# Binding a strand of a type 1 fimbrial protein

An exposed β-strand poses an awkward chemical problem. Its backbone offers hydrogen bonds, but water can make those too, so a binder must also suit the polar and greasy side chains around it. That was the problem here, on a type 1 fimbrial protein from Enterobacteriaceae.

Target sequence: MKKLALVIAMSGFFMAGASQAASNDVAATLAITGSVQSADNGCTVELDRSVMHIGDYDMASLPFQGQSSSSTANTNVARFTGENCSSSGVAIKFTGTADDQEGSAFVNTTTGSAAAQGIGISVYNGLSNSVMTPNTSSSVVLNKEFLFKVGMVKLKNTSTAPGQVQSSITVEVERL

Starting minibinder, 74 residues: SREAEQRRLLYEIVKIFEKYQEGKPDEKAFKKTLDELRKAGFSDKTLKQITDVYKLLEANNGKVYQGNFDYYLQ

In silico complex, binder last:
Amino acid sequence: MKKLALVIAMSGFFMAGASQAASNDVAATLAITGSVQSADNGCTVELDRSVMHIGDYDMASLPFQGQSSSSTANTNVARFTGENCSSSGVAIKFTGTADDQEGSAFVNTTTGSAAAQGIGISVYNGLSNSVMTPNTSSSVVLNKEFLFKVGMVKLKNTSTAPGQVQSSITVEVERL
Amino acid sequence: SREAEQRRLLYEIVKIFEKYQEGKPDEKAFKKTLDELRKAGFSDKTLKQITDVYKLLEANNGKVYQGNFDYYLQ
Repeated sequence: MKKLALVIAMSGFFMAGASQAASNDVAATLAITGSVQSADNGCTVELDRSVMHIGDYDMASLPFQGQSSSSTANTNVARFTGENCSSSGVAIKFTGTADDQEGSAFVNTTTGSAAAQGIGISVYNGLSNSVMTPNTSSSVVLNKEFLFKVGMVKLKNTSTAPGQVQSSITVEVERL
Repeated sequence: SREAEQRRLLYEIVKIFEKYQEGKPDEKAFKKTLDELRKAGFSDKTLKQITDVYKLLEANNGKVYQGNFDYYLQ
């Protein structure tokens, strides 16, 4: 009498458990190093959070690289101080090792069997939600603050597997 | 150089935004500078973001706390 319910529950748990329980893309500690002084002395950038915990997400909930930010992205703020930080004269850039697919995300630096596969870290302009391409995108800052978001993304042309994600991203100040 | 021209134009558009925040909008200068940015090779994405900042300034009578846009230099 209960065979149909048992089969449905067993099938549902096996499928959901296998794909959801294996989604262990636990956000490792993301170090956004640092308050990098530019070569143009007198303007510094400081982050509200120099270490970001992105959180745990099911892989199915993560966007693909190249898409606008989603609810899986976490907010941070870069603040500019110094006499040479005129809002008309500064921009912000994020640098580090870009992924080798389309280059729109930073690599996962976790190694070994604990590492998530096919997952990278994207930085987004926090107002437009547009992707900031590693090493090449710069944003002009008007009010000495730059709102941005950071989140995990699926890399194109790769197989995904759950695991840990770490990345190290450098914040740089550019002059206009 | 191309990069130097691009930087100069970015500076000019930011000055136009700052003037707007001071209550001195200049739509003619904005449109001229936007066209020069296009000719200098800025992407449609960047030009749209710049236009969106200008629209926010218009909608808020120059009272915009965060108005930035992305670009990349060539």

All structures and binding outcomes here were computed, not measured.

At the start, binder residues 68 to 71 formed a short strand paired with target S138 to V140. The preceding binder loop reached target N143, while helix 1 lay against target S88, V140, L142 and L176. Each variant was made from the best design so far, the current lead, and compared with it.

## The binder strand and its flanks

The first mutation, F69V in the binder strand, gave a predicted loss. Valine kept both the backbone hydrogen bond and the packing with target V140, so the contacts offered no clear explanation. Perhaps the smaller side chain buried less greasy surface. F69 stayed.

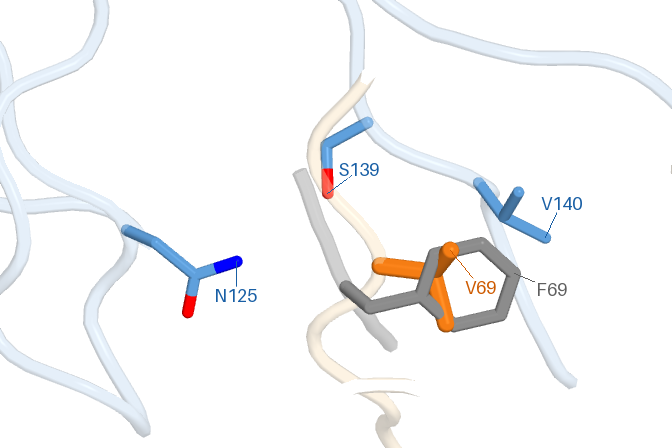
F69V beside target N125, S139 and V140, with the old side chain gray, the new one orange and target residues blue. Each close-up shows one of several predicted models, with close polar atoms joined by dashes; the text goes by what most predictions agree on, which may be fewer bonds.

Y72E, just beyond the strand, was predicted to bind far more tightly. Tyrosine had rested against target T136; glutamate kept that contact and also touched and hydrogen-bonded to S137. The binder backbone gained bonds from G67 to target L142 and from F69 to S139, while losing one from Y65 to N143. A carboxylate plausibly suited this hydroxyl-rich patch and helped seat the strand. This variant became the current lead.

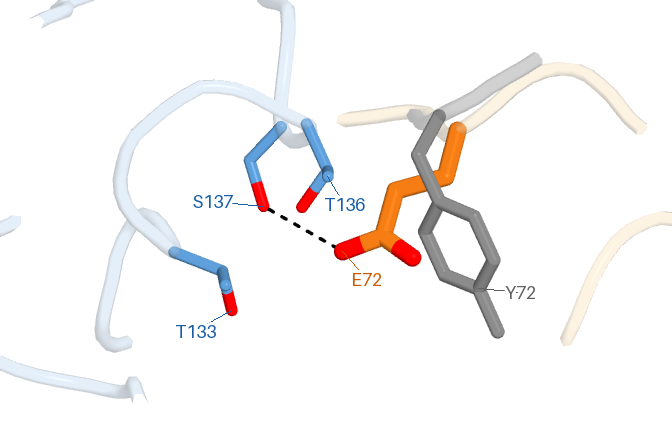
Y72E near target T133, T136 and S137.

With N68F, at the strand's other end, the design was expected to be a much weaker binder, and it was set aside. Asparagine had hydrogen-bonded to target N125 and touched L127 and F146. Phenylalanine lay against N125, L127 and S128, giving up both the bond and F146, apparently without enough new packing to compensate.

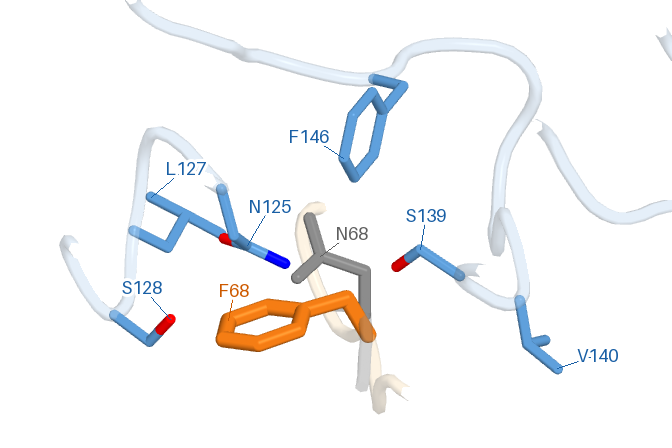
N68F among target N125, L127, S128 and F146.

Pairing Y65S in the loop with D70H in the strand produced a large predicted loss. S65 regained the backbone bond to target N143. Histidine, however, merely touched target N125 and M132, where aspartate had hydrogen-bonded to N125 and S139, and binder G67 lost its bond to L142. Losing aspartate's bonds was a plausible cause, though the two mutations were not separated.

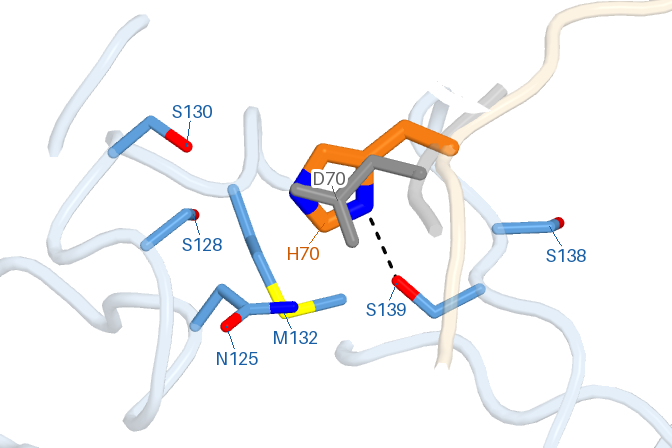
D70H near target N125, M132 and S139.

## Helix 1 and the strand region

L10Y in helix 1, together with Q66K in the loop, was predicted to be severely damaging. In the current lead, L10 touched target L176 and Q66 hydrogen-bonded to E145. The variant could not be placed reliably on the target, leaving its contacts unknown and the blame unassigned.

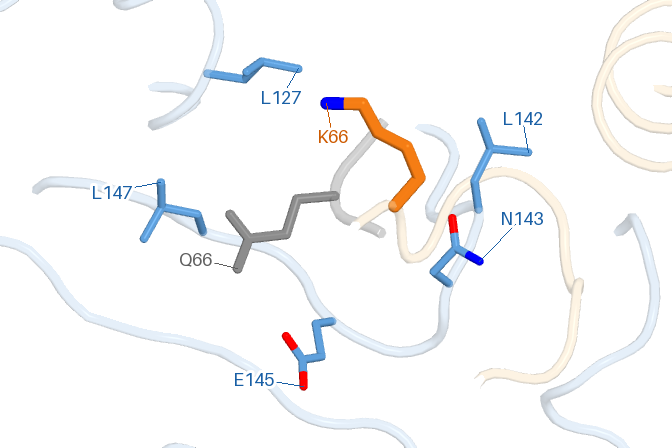
Q66K, overlaid on the earlier design's pose, near target L127, E145 and L147.

Next door in the helix, Y11S was predicted to be tolerated. Tyrosine's packing against target S88 gave way to a hydrogen bond with that residue's backbone, and binder V14 picked up target L142. The trade seemed even, and Y11 was retained.

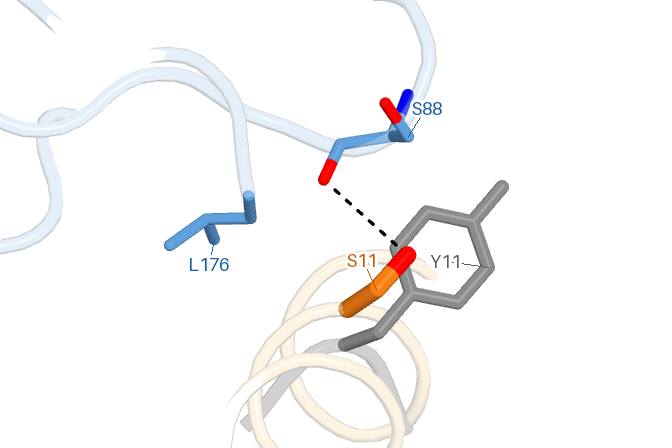
Y11S beside target S88 and L176.

Back on the strand, D70Y was predicted to bind far more weakly. No trustworthy arrangement of the complex emerged. Both variants that put a ring here had now fared badly, suggesting that target N125 and S139 favored aspartate's compact hydrogen-bond acceptors.

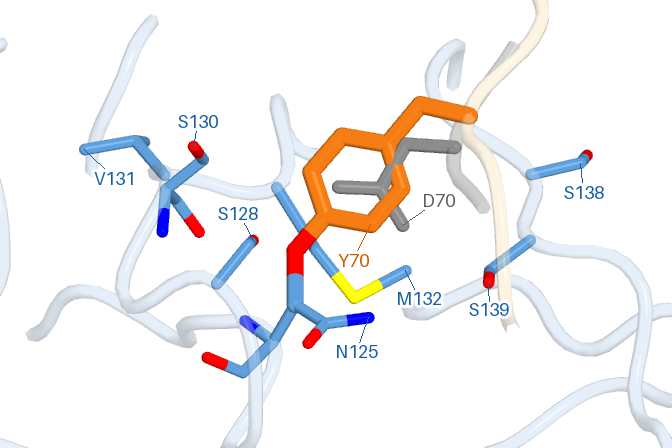
D70Y near target N125, S130, M132 and S139.

V14T in helix 1 left predicted binding about the same. Valine had touched target L176, whereas threonine, similar in shape but bearing a hydroxyl, touched S88 and V140 and bonded to the S88 backbone. That bond may only have repaid the cost of taking the hydroxyl out of water. The current lead stood.

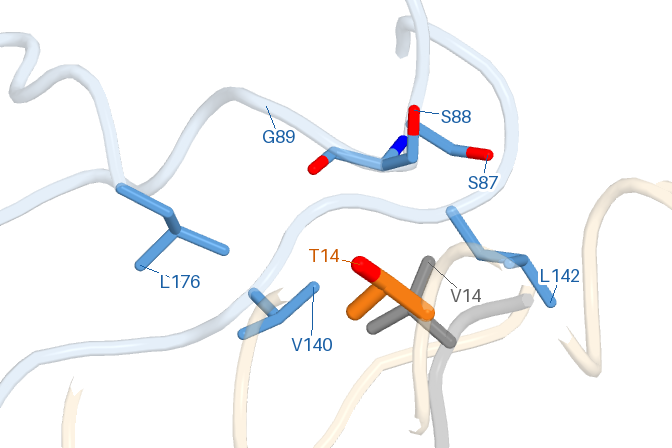
V14T among target S88, V140, L142 and L176.

## Along the target strand and its adjoining loop

V53L in helix 3 and G67Q in the loop were together predicted to be neutral, and were not kept. Residue 53 only grazed target L142 in either form. Q67 preserved glycine's backbone bond to L142 and added packing against L142 and N143. There was evidently room for a side chain, though the pair brought no net benefit.

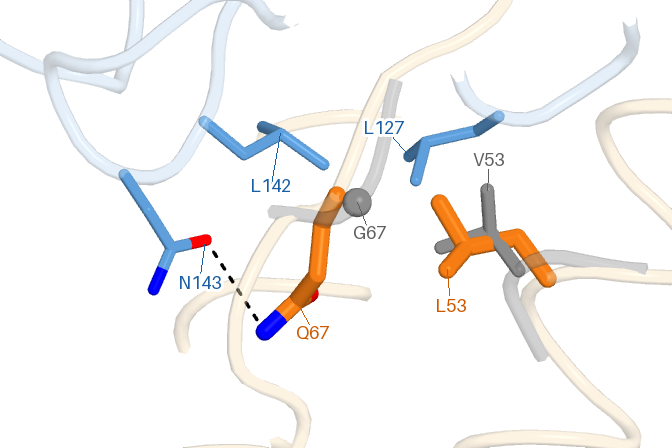
G67Q and V53L near target L127, L142 and N143.

Removing a hydroxyl from the strand, with Y71F, made little predicted difference. Either ring lay against target A91, S138, S139, V140 and L176, and the backbone bond to S138 persisted. Binder R7 also gained a salt bridge to target E174. The ring, then, seemed to do the side chain's work. Y71 remained.

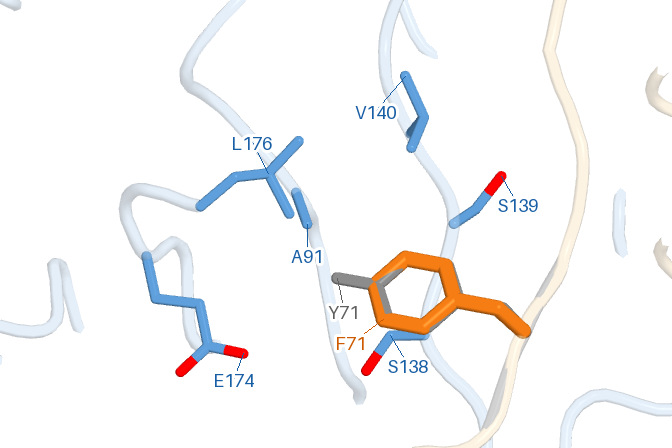
Y71F against target A91, S138, V140 and L176.

F69Q, also in the strand, was expected to be a far weaker binder. Phenylalanine had packed against target V140 while its backbone bonded to S139 and V140; with glutamine, the binding geometry was too uncertain to interpret. Taken with the milder loss from valine, this suggested a need for both bulk and nonpolar character.

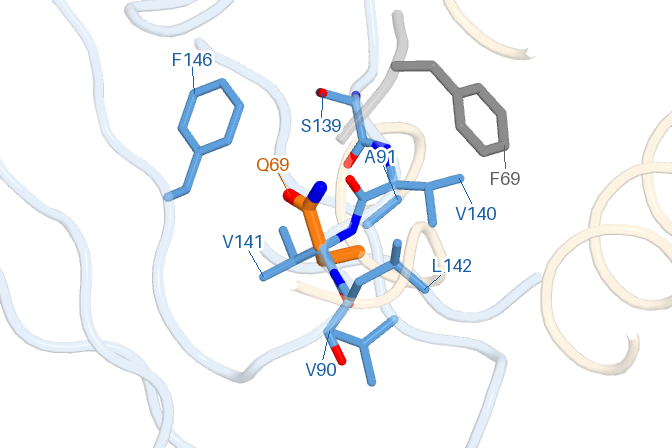
F69Q, superimposed on the earlier design's pose, near target S139, V140 and L142.

Combining Y11R in helix 1 with G67L in the loop brought a predicted gain. Arginine kept the contact with target S88 and reached L176, touching it and bonding to its backbone. Leucine retained the backbone bond to target L142 and added nonpolar packing there. Binder V14 also met L142, and Q66 gained packing with target E145 and a bond to the L147 backbone. Either mutation could have been responsible, and both entered the current lead.

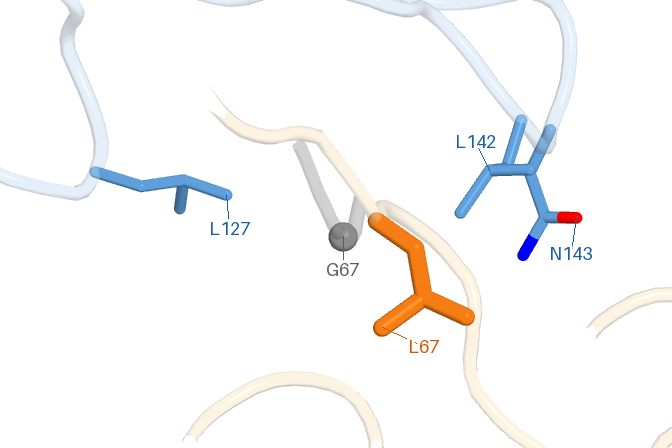
G67L beside target L127, L142 and N143.

The neighboring loop mutation Q66Y was predicted to be advantageous. Glutamine had touched target E145 and bonded to the L147 backbone; tyrosine packed against both residues. Binder Y65 gained packing and a hydrogen bond with E145, although F17 slipped off target L142. The broad ring probably covered this patch better, and it was carried forward.

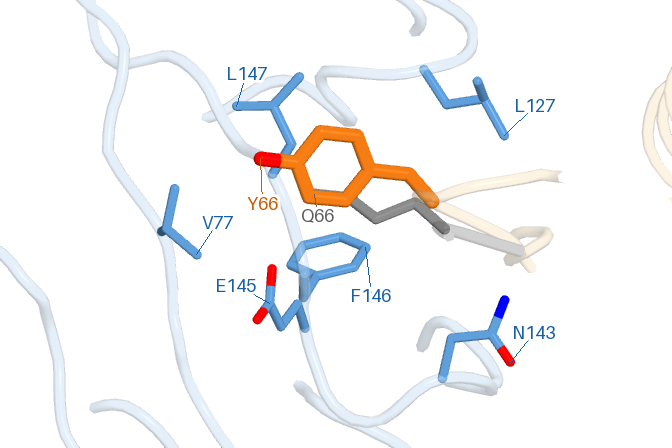
Q66Y near target V77, E145, F146 and L147.

## Around target N125 and the target's C terminus

N68F was then made in this newer lead, where it was predicted to be tolerated, though it was not adopted. Again the bond to target N125 disappeared, but now the ring kept F146 and reached V141 and L147, besides touching N125 and L127. That wider packing may have covered the cost. The same mutation had been heavily damaging before positions 11, 66 and 67 changed, so its predicted effect depended on its surroundings.

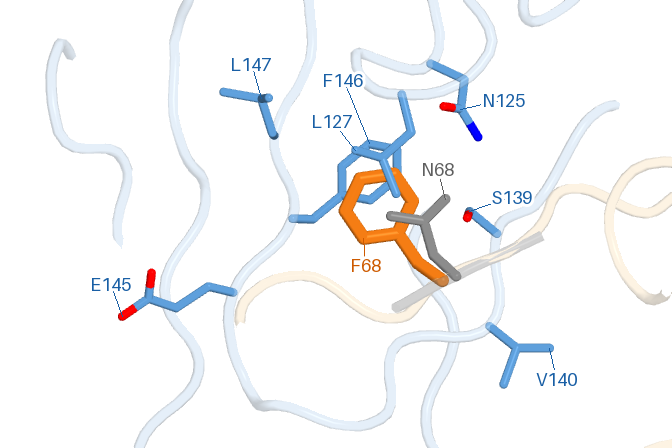
N68F among target N125, L127, F146 and L147.

R7V, early in helix 1, was expected to bind about as well as the current lead. Arginine had bonded to the backbone of target R175 and leaned on L176. Valine scarcely reached L176, and binder Y71 lost touch with it too. These contacts apparently contributed little, but with nothing gained, R7 stayed.

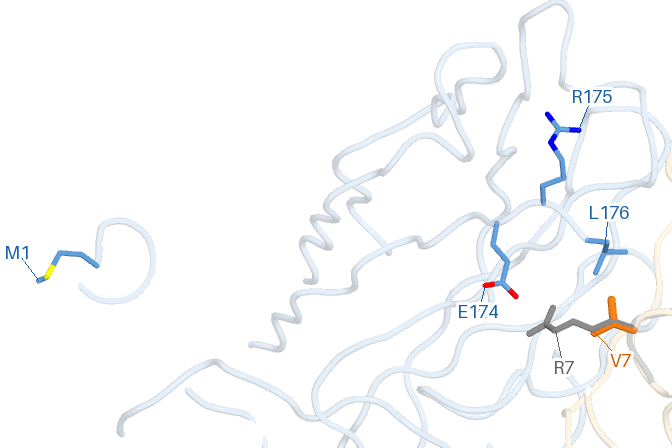
R7V near target E174, R175 and L176.

The strand pair N68S and Y71F yielded neither a predicted gain nor a loss, and the current lead held. Serine kept the bond to target N125 and the contact with F146 but left L127, which binder L56 now touched. F71 reproduced tyrosine's contacts, and binder F17 regained target L142. Both replacements seemed to preserve the relevant chemistry.

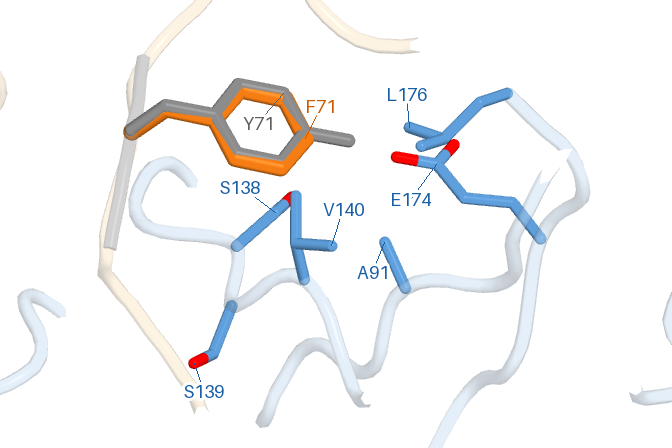
Y71F beside target A91, S139, V140 and L176.

## The whole interface

The best design carried Y11R, Q66Y, G67L and Y72E. Its interface was modelled with confidence, and it was predicted to bind far more tightly than the start.

Final sequence: SREAEQRRLLREIVKIFEKYQEGKPDEKAFKKTLDELRKAGFSDKTLKQITDVYKLLEANNGKVYYLNFDYELQ

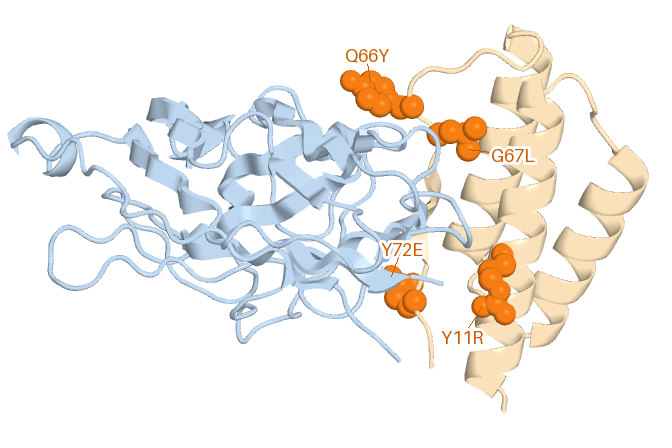
The final complex, with the target pale blue, the binder pale orange and side chains that differ from the start as orange spheres.

So what did this target want? The predictions favored a binder backbone paired with target S138, V140 and L142, carrying a large nonpolar side chain at 69, aspartate at 70 for target N125 and S139, and glutamate at 72 for S137. Either tyrosine or phenylalanine served at 71. They also favored an aromatic ring at 66 and, as a pair, leucine at 67 with arginine at 11.

Binder positions 7 and 14 accepted the substitutions tried. At 68, a small hydrogen-bonding residue was the safer choice, since phenylalanine was tolerated in only one background. The changes to avoid, by these predictions, were a smaller or polar side chain at 69, a bulky ring at 70, and the combination of L10Y with Q66K.